# A minibinder interface on ribosomal protein eL18

The starting design is a 91-residue minibinder that sits with its first strand along the target and a helix reaching in on either side. The target is large ribosomal subunit protein eL18 from a Candidatus Bathyarchaeota archaeon.

Target sequence: MRRTGPTNIYTRKLIDLLKKKYRKCGAKIWKITADLLEYPRRKRIEVNVGKISRIYDNLKIKPKILVVPGVVLGHGDIKNPVIVAALKFTKKAKEKIESSGGRCLSLYDAVEINPDGSNTIILR

Starting binder: QNVIEIIEAIEEDEDAEIEGILIVDIDDEEYYLYLYVTITKGGEEYALILRLLARDDGEIISVEAYVNRSDDDFSAMRDLAEEDANAALNQ

A model of the two together, with the target as the first chain:
């Protein structure tokens, strides 16, 4: 009962990696992502696939990767093959994203694939 | 004031929701941060774009705000933000 959230050791290592990559490559998006993960809040950062789909569909220029500094949940529908990077995905979220031809990445994977942060948007 | 503090303040506002954050690097010292925000007032939803010019440490130098009260202004700023991000990354 005295355990808090899942933001402890794994999230700290991720934050350190993001800041290190920012210092190395200069991409501000990874610093902002790290800062958003580092400052815990009362309200957890949770984004449903439905919101991901809505935001993606409404963008004129489609991002290469959508970054969620939190958890992706499975409510709603997604039709386009979207590459999403997040701290965690629920089973339902992963199933929906992948069945639409998209990809579910860890934030570490996103930095490896896109170290300069090009064509990326952060969802909250 | 700092960009993270602004993001946190908007998230604490029950009448506001951040839809997305776009970062456009200018150089080693400055960047633009665009906040796409939905606000609810009197039962109606409005779209807001905040364009923040920030120093590398997140200190805000300037703020521009565009509210979807005129489709031209809002759509133009959204398009410019996306084009700026695309152009900066292709250099």
């Amino acid at each position: 009962m005295r355990r808090t959230g899942p933001t402890n050791i794994y999230t700290r290592k991720l934050i350190d990696l993001l800041k290190k990559k920012y210092r190395k490559c200069g991409a501000k998006i990874w610093k902002i992502t790290a800062d958003l993960l580092e400052y815990p809040r009362r309200k957890r950062i949770e984004v449903n696939v439905g919101k991901i789909s809505r935001i993606y569909d409404n963008l004129k220029i489609k991002p290469k990767i959508l970054v969620v500094p939190g958890v992706v949940l499975g409510h709603g529908d997604i039709k386009n093959p979207v590459i999403v990077a997040a701290l965690k995905f629920t089973k339902k979220a992963k199933e929906k994203i992948e069945s639409s031809g998209g990809r579910c990445l860890s934030l570490y994977d996103a930095v490896e694939i896109n170290p300069d942060g090009s064509n990326t948007i952060i969802l909250r | 004031q700092n960009v993270i503090e602004i993001i946190e303040a908007i998230e604490e506002d029950e009448d506001a929701e951040i839809e997305g954050i776009l970062i456009v690097d200018i150089d080693d010292e400055e960047y633009y941060l665009y906040l796409y925000v939905t606000i609810t007032k009197g039962g109606e939803e409005y779209a807001l774009i905040l364009r923040l010019l920030a120093r590398d440490d997140g200190e805000i130098i300037s703020v521009e705000a565009y509210v979807n009260r005129s489709d031209d202004d809002f759509s133009a700023m959204r398009d410019l933000a996306e084009e700026d991000a695309n152009a900066a990354l292709n250099q």

On that strand, binder I21 pairs backbone to backbone with target I122, and binder I23 rests against target K28, I29 and I32. The first helix brings I4 and I7 up to target D35, L36 and Y39, while acidic binder residues meet target K28, R41, K51, R54, K60 and R124. All structures and mutation effects here are computed, not measured. Each mutant is built from, and compared with, the working design, meaning the best binder so far.

## The first strand and first helix

The first mutant has I to E at position 23 and E to K at position 83. The prediction places it below the starting design. Binder E83 has no stable partner to lose, but the other mutation puts a charge against target I29 and I32. That is the likelier problem, although the mutations come together and the mutant cannot be placed reliably.

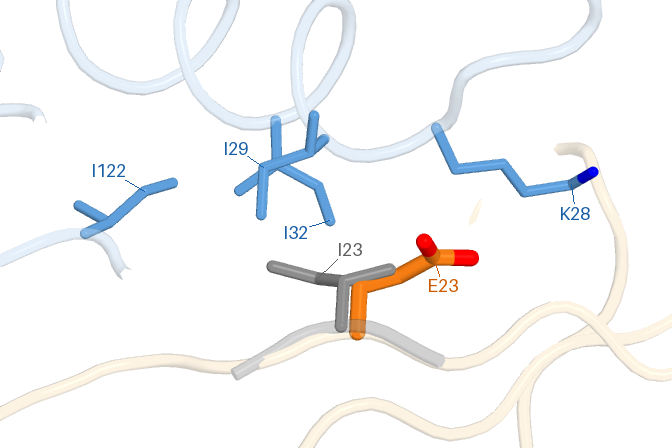
I to E at position 23, with the old side chain gray, the new one orange, and target K28, I29, I32 and I122 blue. In every panel, a dashed line is a polar contact in that particular model; only those that persist from model to model count as bonds in the text.

For E to Y at position 11 with D to E at position 27, the computed verdict is detrimental. Binder E11 forms salt bridges with target R41 and R124, which tyrosine cannot reproduce, while binder D27 reaches target K28 through its backbone. Lost charge pairing is plausible, but the new arrangement is uncertain.

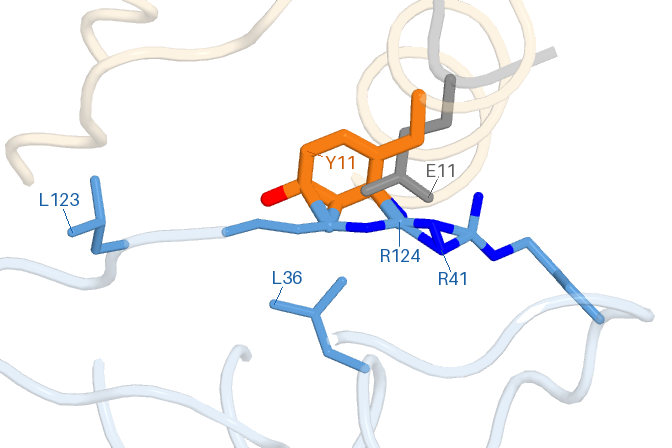
E to Y at position 11, beside target L36, R41, L123 and R124.

The mutant with E to D at position 11 and Y to F at position 31 shows much better predicted binding and becomes the working design. Binder D11 keeps both salt bridges on a shorter arm. Binder F31, lacking the hydroxyl, still lies against target K28 and adds I32, a suitably nonpolar partner. Elsewhere, binder E17, F74 and R78 gain contacts with target K43, I121 and I61, respectively. Neither mutation can take the credit alone.

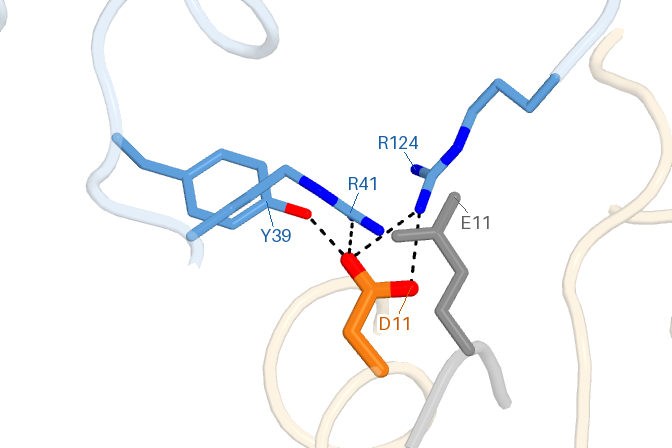
E to D at position 11, beside target Y39, R41 and R124.

With V to N at position 3, I to Y at position 23, F to N at position 31 and D to L at position 79, we'd expect much weaker binding. No dependable pose emerges. Binder I23 and F31 cover the patch around target I32, which binder V3 grazes, so crowding and added polarity are both suspects. Leucine also cannot replace binder D79's salt bridge to target K60.

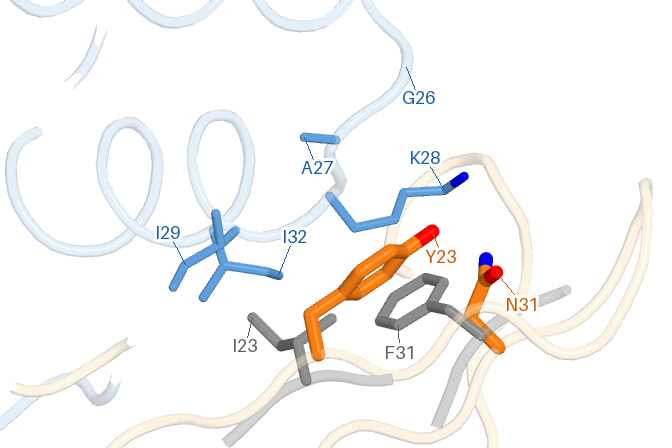
I to Y at position 23 and F to N at position 31, laid onto the earlier pose near target K28, I29 and I32.

I to M at position 4 is predicted to enhance affinity, and we keep it. Methionine retains isoleucine's contacts with target D35 and Y39 and also reaches L36. The longer, unbranched side chain probably follows this surface more closely.

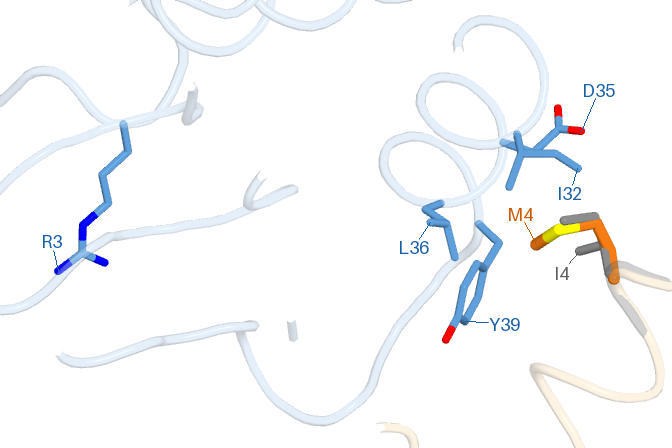
I to M at position 4, against target I32, D35, L36 and Y39.

Next come I to R at position 18 and L to I at position 22, which the prediction puts far below the working design. Either residue at position 22 touches target I121. Binder R18 gains a backbone hydrogen bond to target K51, but sets a positive charge against target R124, where isoleucine offers neutral packing. Repulsion may be the cost. New salt bridges appear elsewhere, yet binder I7 and I21 lose target L36, and binder M4 loses target Y39.

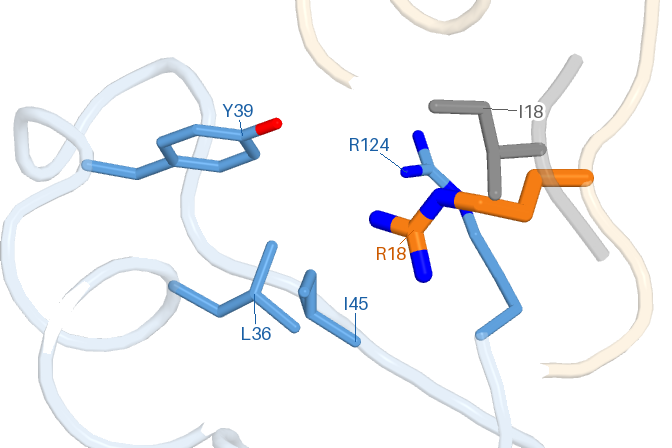
I to R at position 18, among target L36, Y39, I45 and R124.

## The second helix, its loop and the strand pairing

For D to S at position 73, the modelled effect is strongly detrimental. Binder D73 only brushes target N58, serine makes no lasting contact, and hydrogen bonds even appear elsewhere. The contacts do not explain this result.

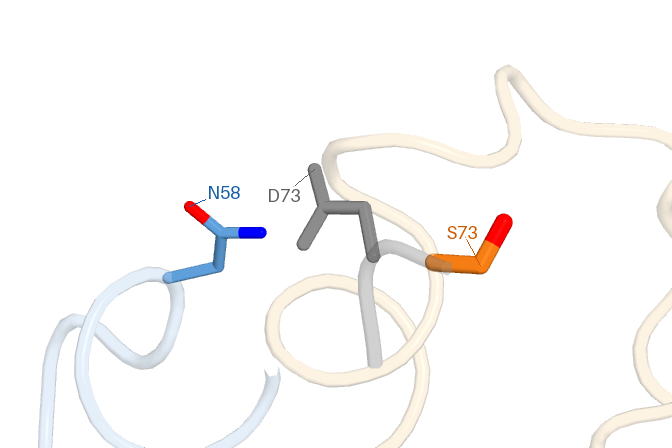
D to S at position 73, near target N58.

The mutant with I to G at position 21 and R to V at position 78 shows much poorer predicted binding. Its placement is unresolved. Glycine removes the side chain lying against target L36 and I122 and may loosen the paired strand. Valine lacks the polar reach of binder R78, which hydrogen bonds to target N119 and the I61 backbone. Either loss could matter.

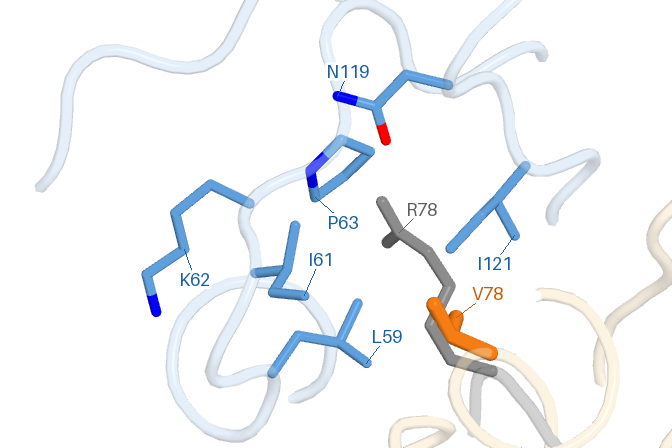
R to V at position 78, laid onto the earlier pose near target I61, N119 and I121.

With E to D at position 5 and D to E at position 72, we'd expect binding far weaker than the working design's. Neither position holds the target before or after, and both keep their charge. Binder F74 loses target I121, but the contacts offer little else to explain so large a drop.

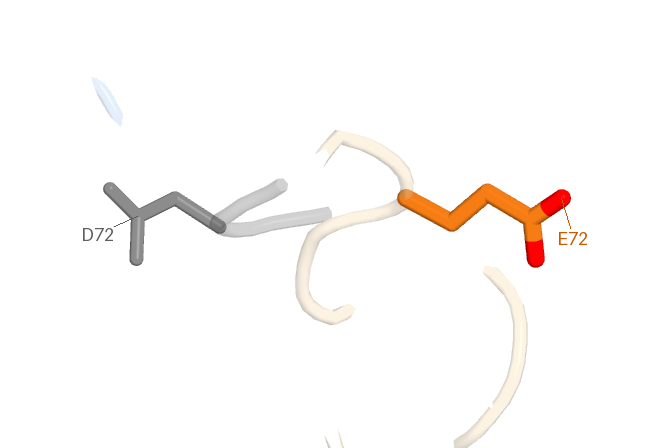
D to E at position 72, with the old binder laid onto the new pose and no target residue close enough to draw.

E to N at position 19 sharply reduces predicted affinity. The backbone pairing with target R124 survives, but the shorter, neutral side chain loses the salt bridge to target K51. As a lone mutation, it suggests that glutamate's charge and reach matter here.

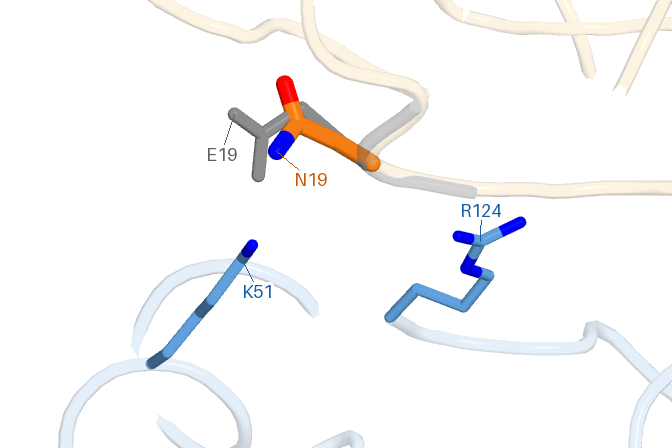
E to N at position 19, beside target K51 and R124.

Now E to D at position 5 and D to E at position 72 return, joined by D to E at position 28 and S to N at position 75. The prediction places this mutant above the working design, and all four carry forward. Binder N75 keeps serine's hydrogen bond to the target N58 backbone, adds one to the K60 backbone, and nestles against target L59 and K60. Binder E72 now forms a salt bridge with target R54 and touches target I55, while binder D5 and E28 stay unengaged. Since the returning pair fares badly by itself, the additions evidently change its context, perhaps through N75 seating this end of the helix.

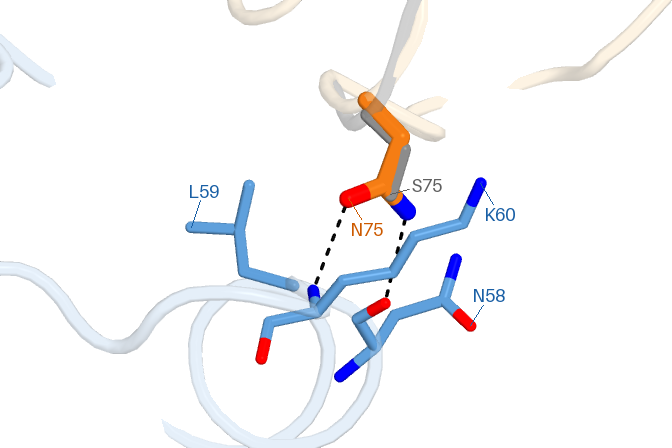
S to N at position 75, against target N58, L59 and K60.

## The charged rim and the nonpolar centre

For E to Q at position 8 with D to S at position 11, the computed verdict is strongly unfavorable. Binder Q8 preserves the contact with target Y39. At position 11, however, salt bridges to target R41 and R124 and a hydrogen bond to Y39 give way to just a hydrogen bond with R124. This basic patch seems to need a carboxylate. Farther off, binder I21 loses target L36, and binder D56 loses bonds to target Y22 and K28.

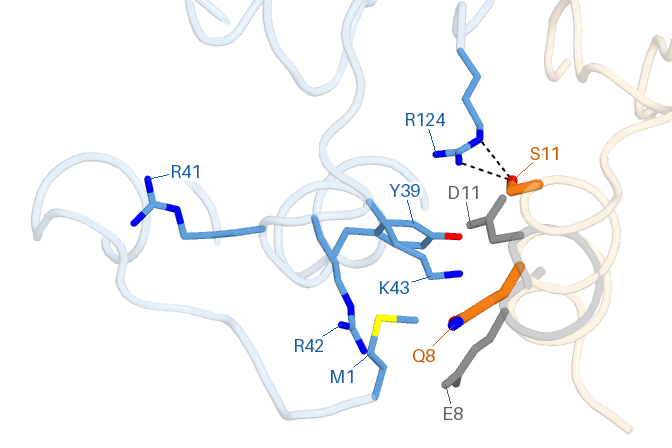
D to S at position 11 and E to Q at position 8, near target Y39, R41 and R124.

The mutant combining E to Q at position 19, I to T at position 21, N to S at position 75 and R to L at position 78 shows far poorer predicted binding. It sits differently: positions 19 and 21 abandon their pairing with target R124 and I122 and lie by target R44, I45 and E46. Positions 75 and 78 let go of the target backbone between N58 and I61. With several anchors changed at once, no single one can be blamed.

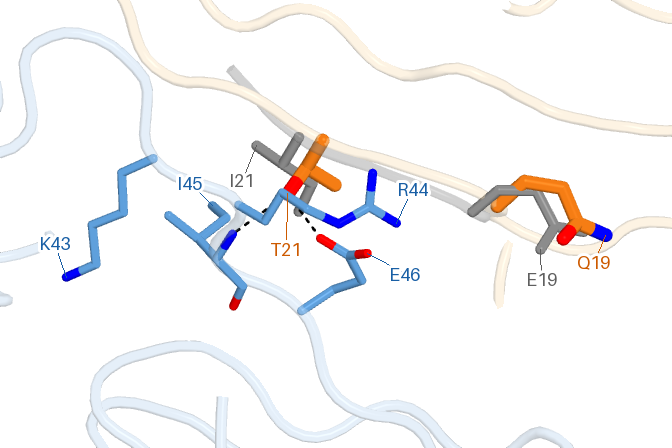
I to T at position 21 and E to Q at position 19, with the old binder laid onto the new pose near target R44, I45 and E46.

With E to N at position 12 and D to S at position 73, we'd expect weaker binding. Glancing contacts with target R42 and N58 disappear, as do binder E72's salt bridge to target R54 and binder D56's backbone bond to target K28. Removing acids near a basic surface may contribute, which would also fit the earlier serine at position 73.

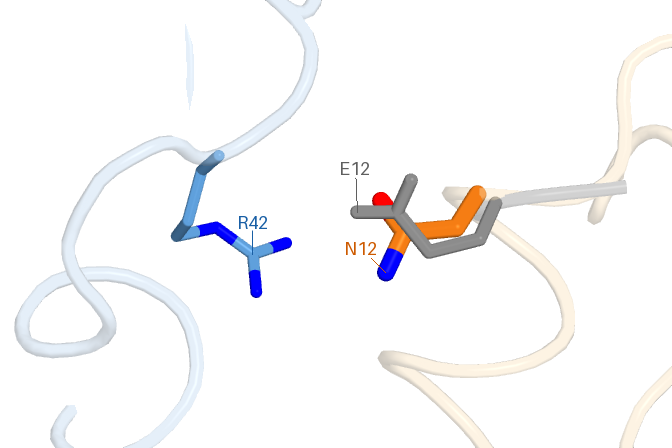
E to N at position 12, near target R42.

Together, M to F at position 4, E to S at position 12, F to E at position 74 and N to V at position 75 are predicted to reduce affinity greatly. The binder shifts, and position 4 trades target D35, L36 and Y39 for Y22, K31 and I32. Binder E74 loses phenylalanine's hold on target I55, I121 and L123, a patch ill suited to a charge. Binder V75 loses asparagine's hydrogen bonds, and binder S12 no longer grazes target R42. Both helices probably lose their footing.

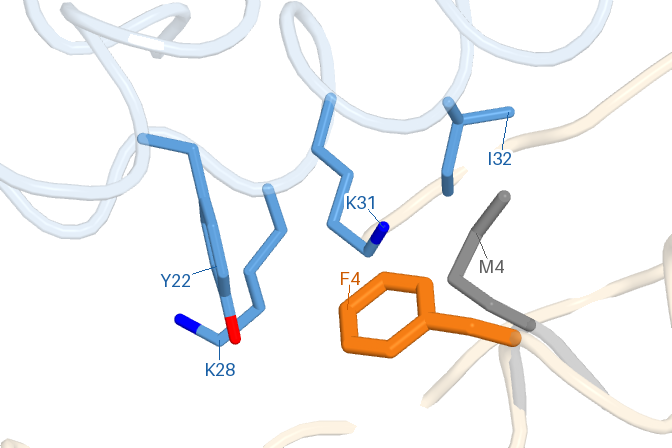
M to F at position 4, with the old binder laid onto the new pose near target Y22, K28, K31 and I32.

For G to A at position 20 with K to E at position 41, the prediction is about level with the working design, which stays as it is. Glycine skims target I122, and alanine only adds a faint touch on I121. Binder position 41 is unengaged either way. Binder M4 loses target Y39 without evident cost.

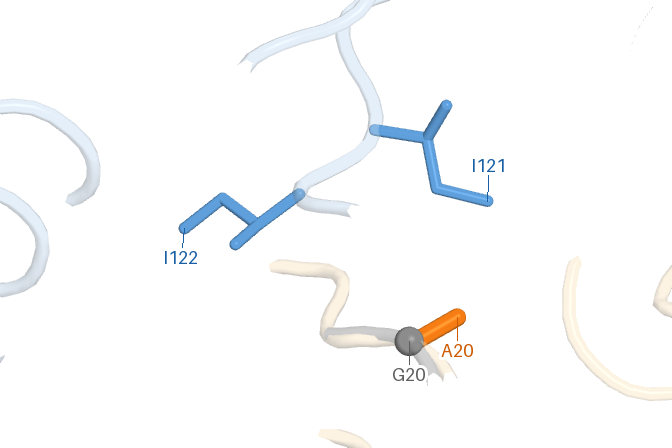
G to A at position 20, beside target I121 and I122.

With E to K at position 14, I to E at position 18, L to K at position 22 and E to K at position 72, the modelled effect is severely detrimental. The complex is too uncertain to read new contacts. Binder E14 has no regular partner, but charges now replace the nonpolar residues lying against target R124 and I121. Binder position 72 also takes the same charge as its former partner, target R54. Any of these could contribute.

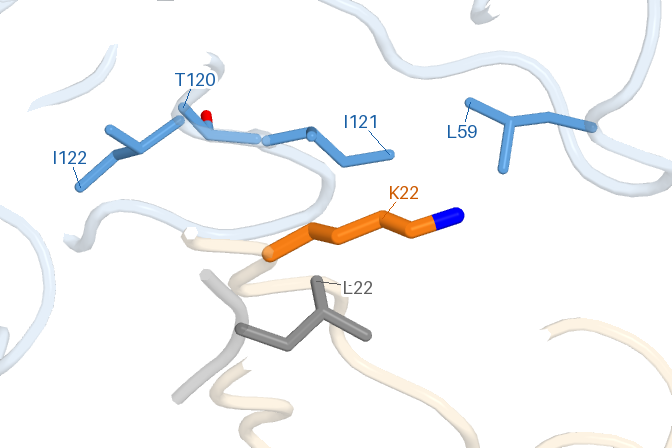
L to K at position 22, near target L59, T120, I121 and I122.

## The whole interface

The best design carries M4, D5, D11, E28, F31, E72 and N75. It is predicted to bind far better than the start, with a confidently modelled interface.

Final binder: QNVMDIIEAIDEDEDAEIEGILIVDIDEEEFYLYLYVTITKGGEEYALILRLLARDDGEIISVEAYVNRSDEDFNAMRDLAEEDANAALNQ

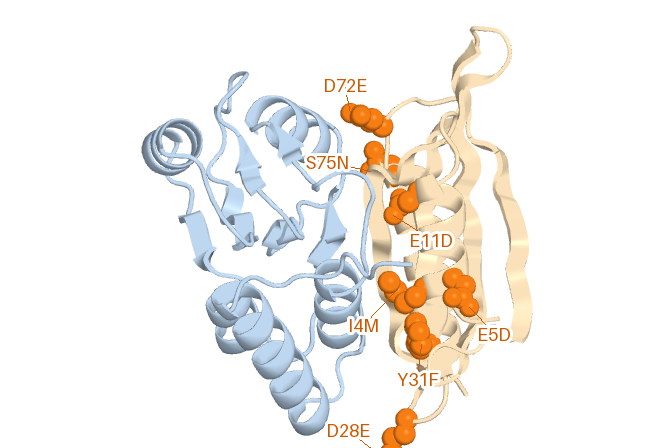
The final complex, with the target pale blue, the binder pale orange, and side chains that differ from the start as orange spheres.

The predictions favor a binder strand that pairs with target I122 and R124 through positions 21 and 19, surrounded by nonpolar side chains. Binder I23, F31 and L33 cover target I32; a flexible M4 joins binder I7 and I21 on target L36; and binder L22 and F74 meet target I121. Around this centre, they favor acids facing basic residues: binder D11 at target R41 and R124, binder E19 at target K51, binder D56 at target K28 and, in the right context, binder E72 at target R54. On the second helix, they favor hydrogen bond donors, N75 and R78, that reach the target backbone.

Methionine at position 4, glutamate at 19 and aspartate at 73 are each supported by a lone mutation, although D73 hardly meets the target. The rest is inferred from combined mutations and modelled contacts. On that evidence, the predictions argue against putting charges on the nonpolar patches, placing positive residues beside target arginines, neutralizing the rim's acids, or stripping the side chains that anchor the strand and second helix.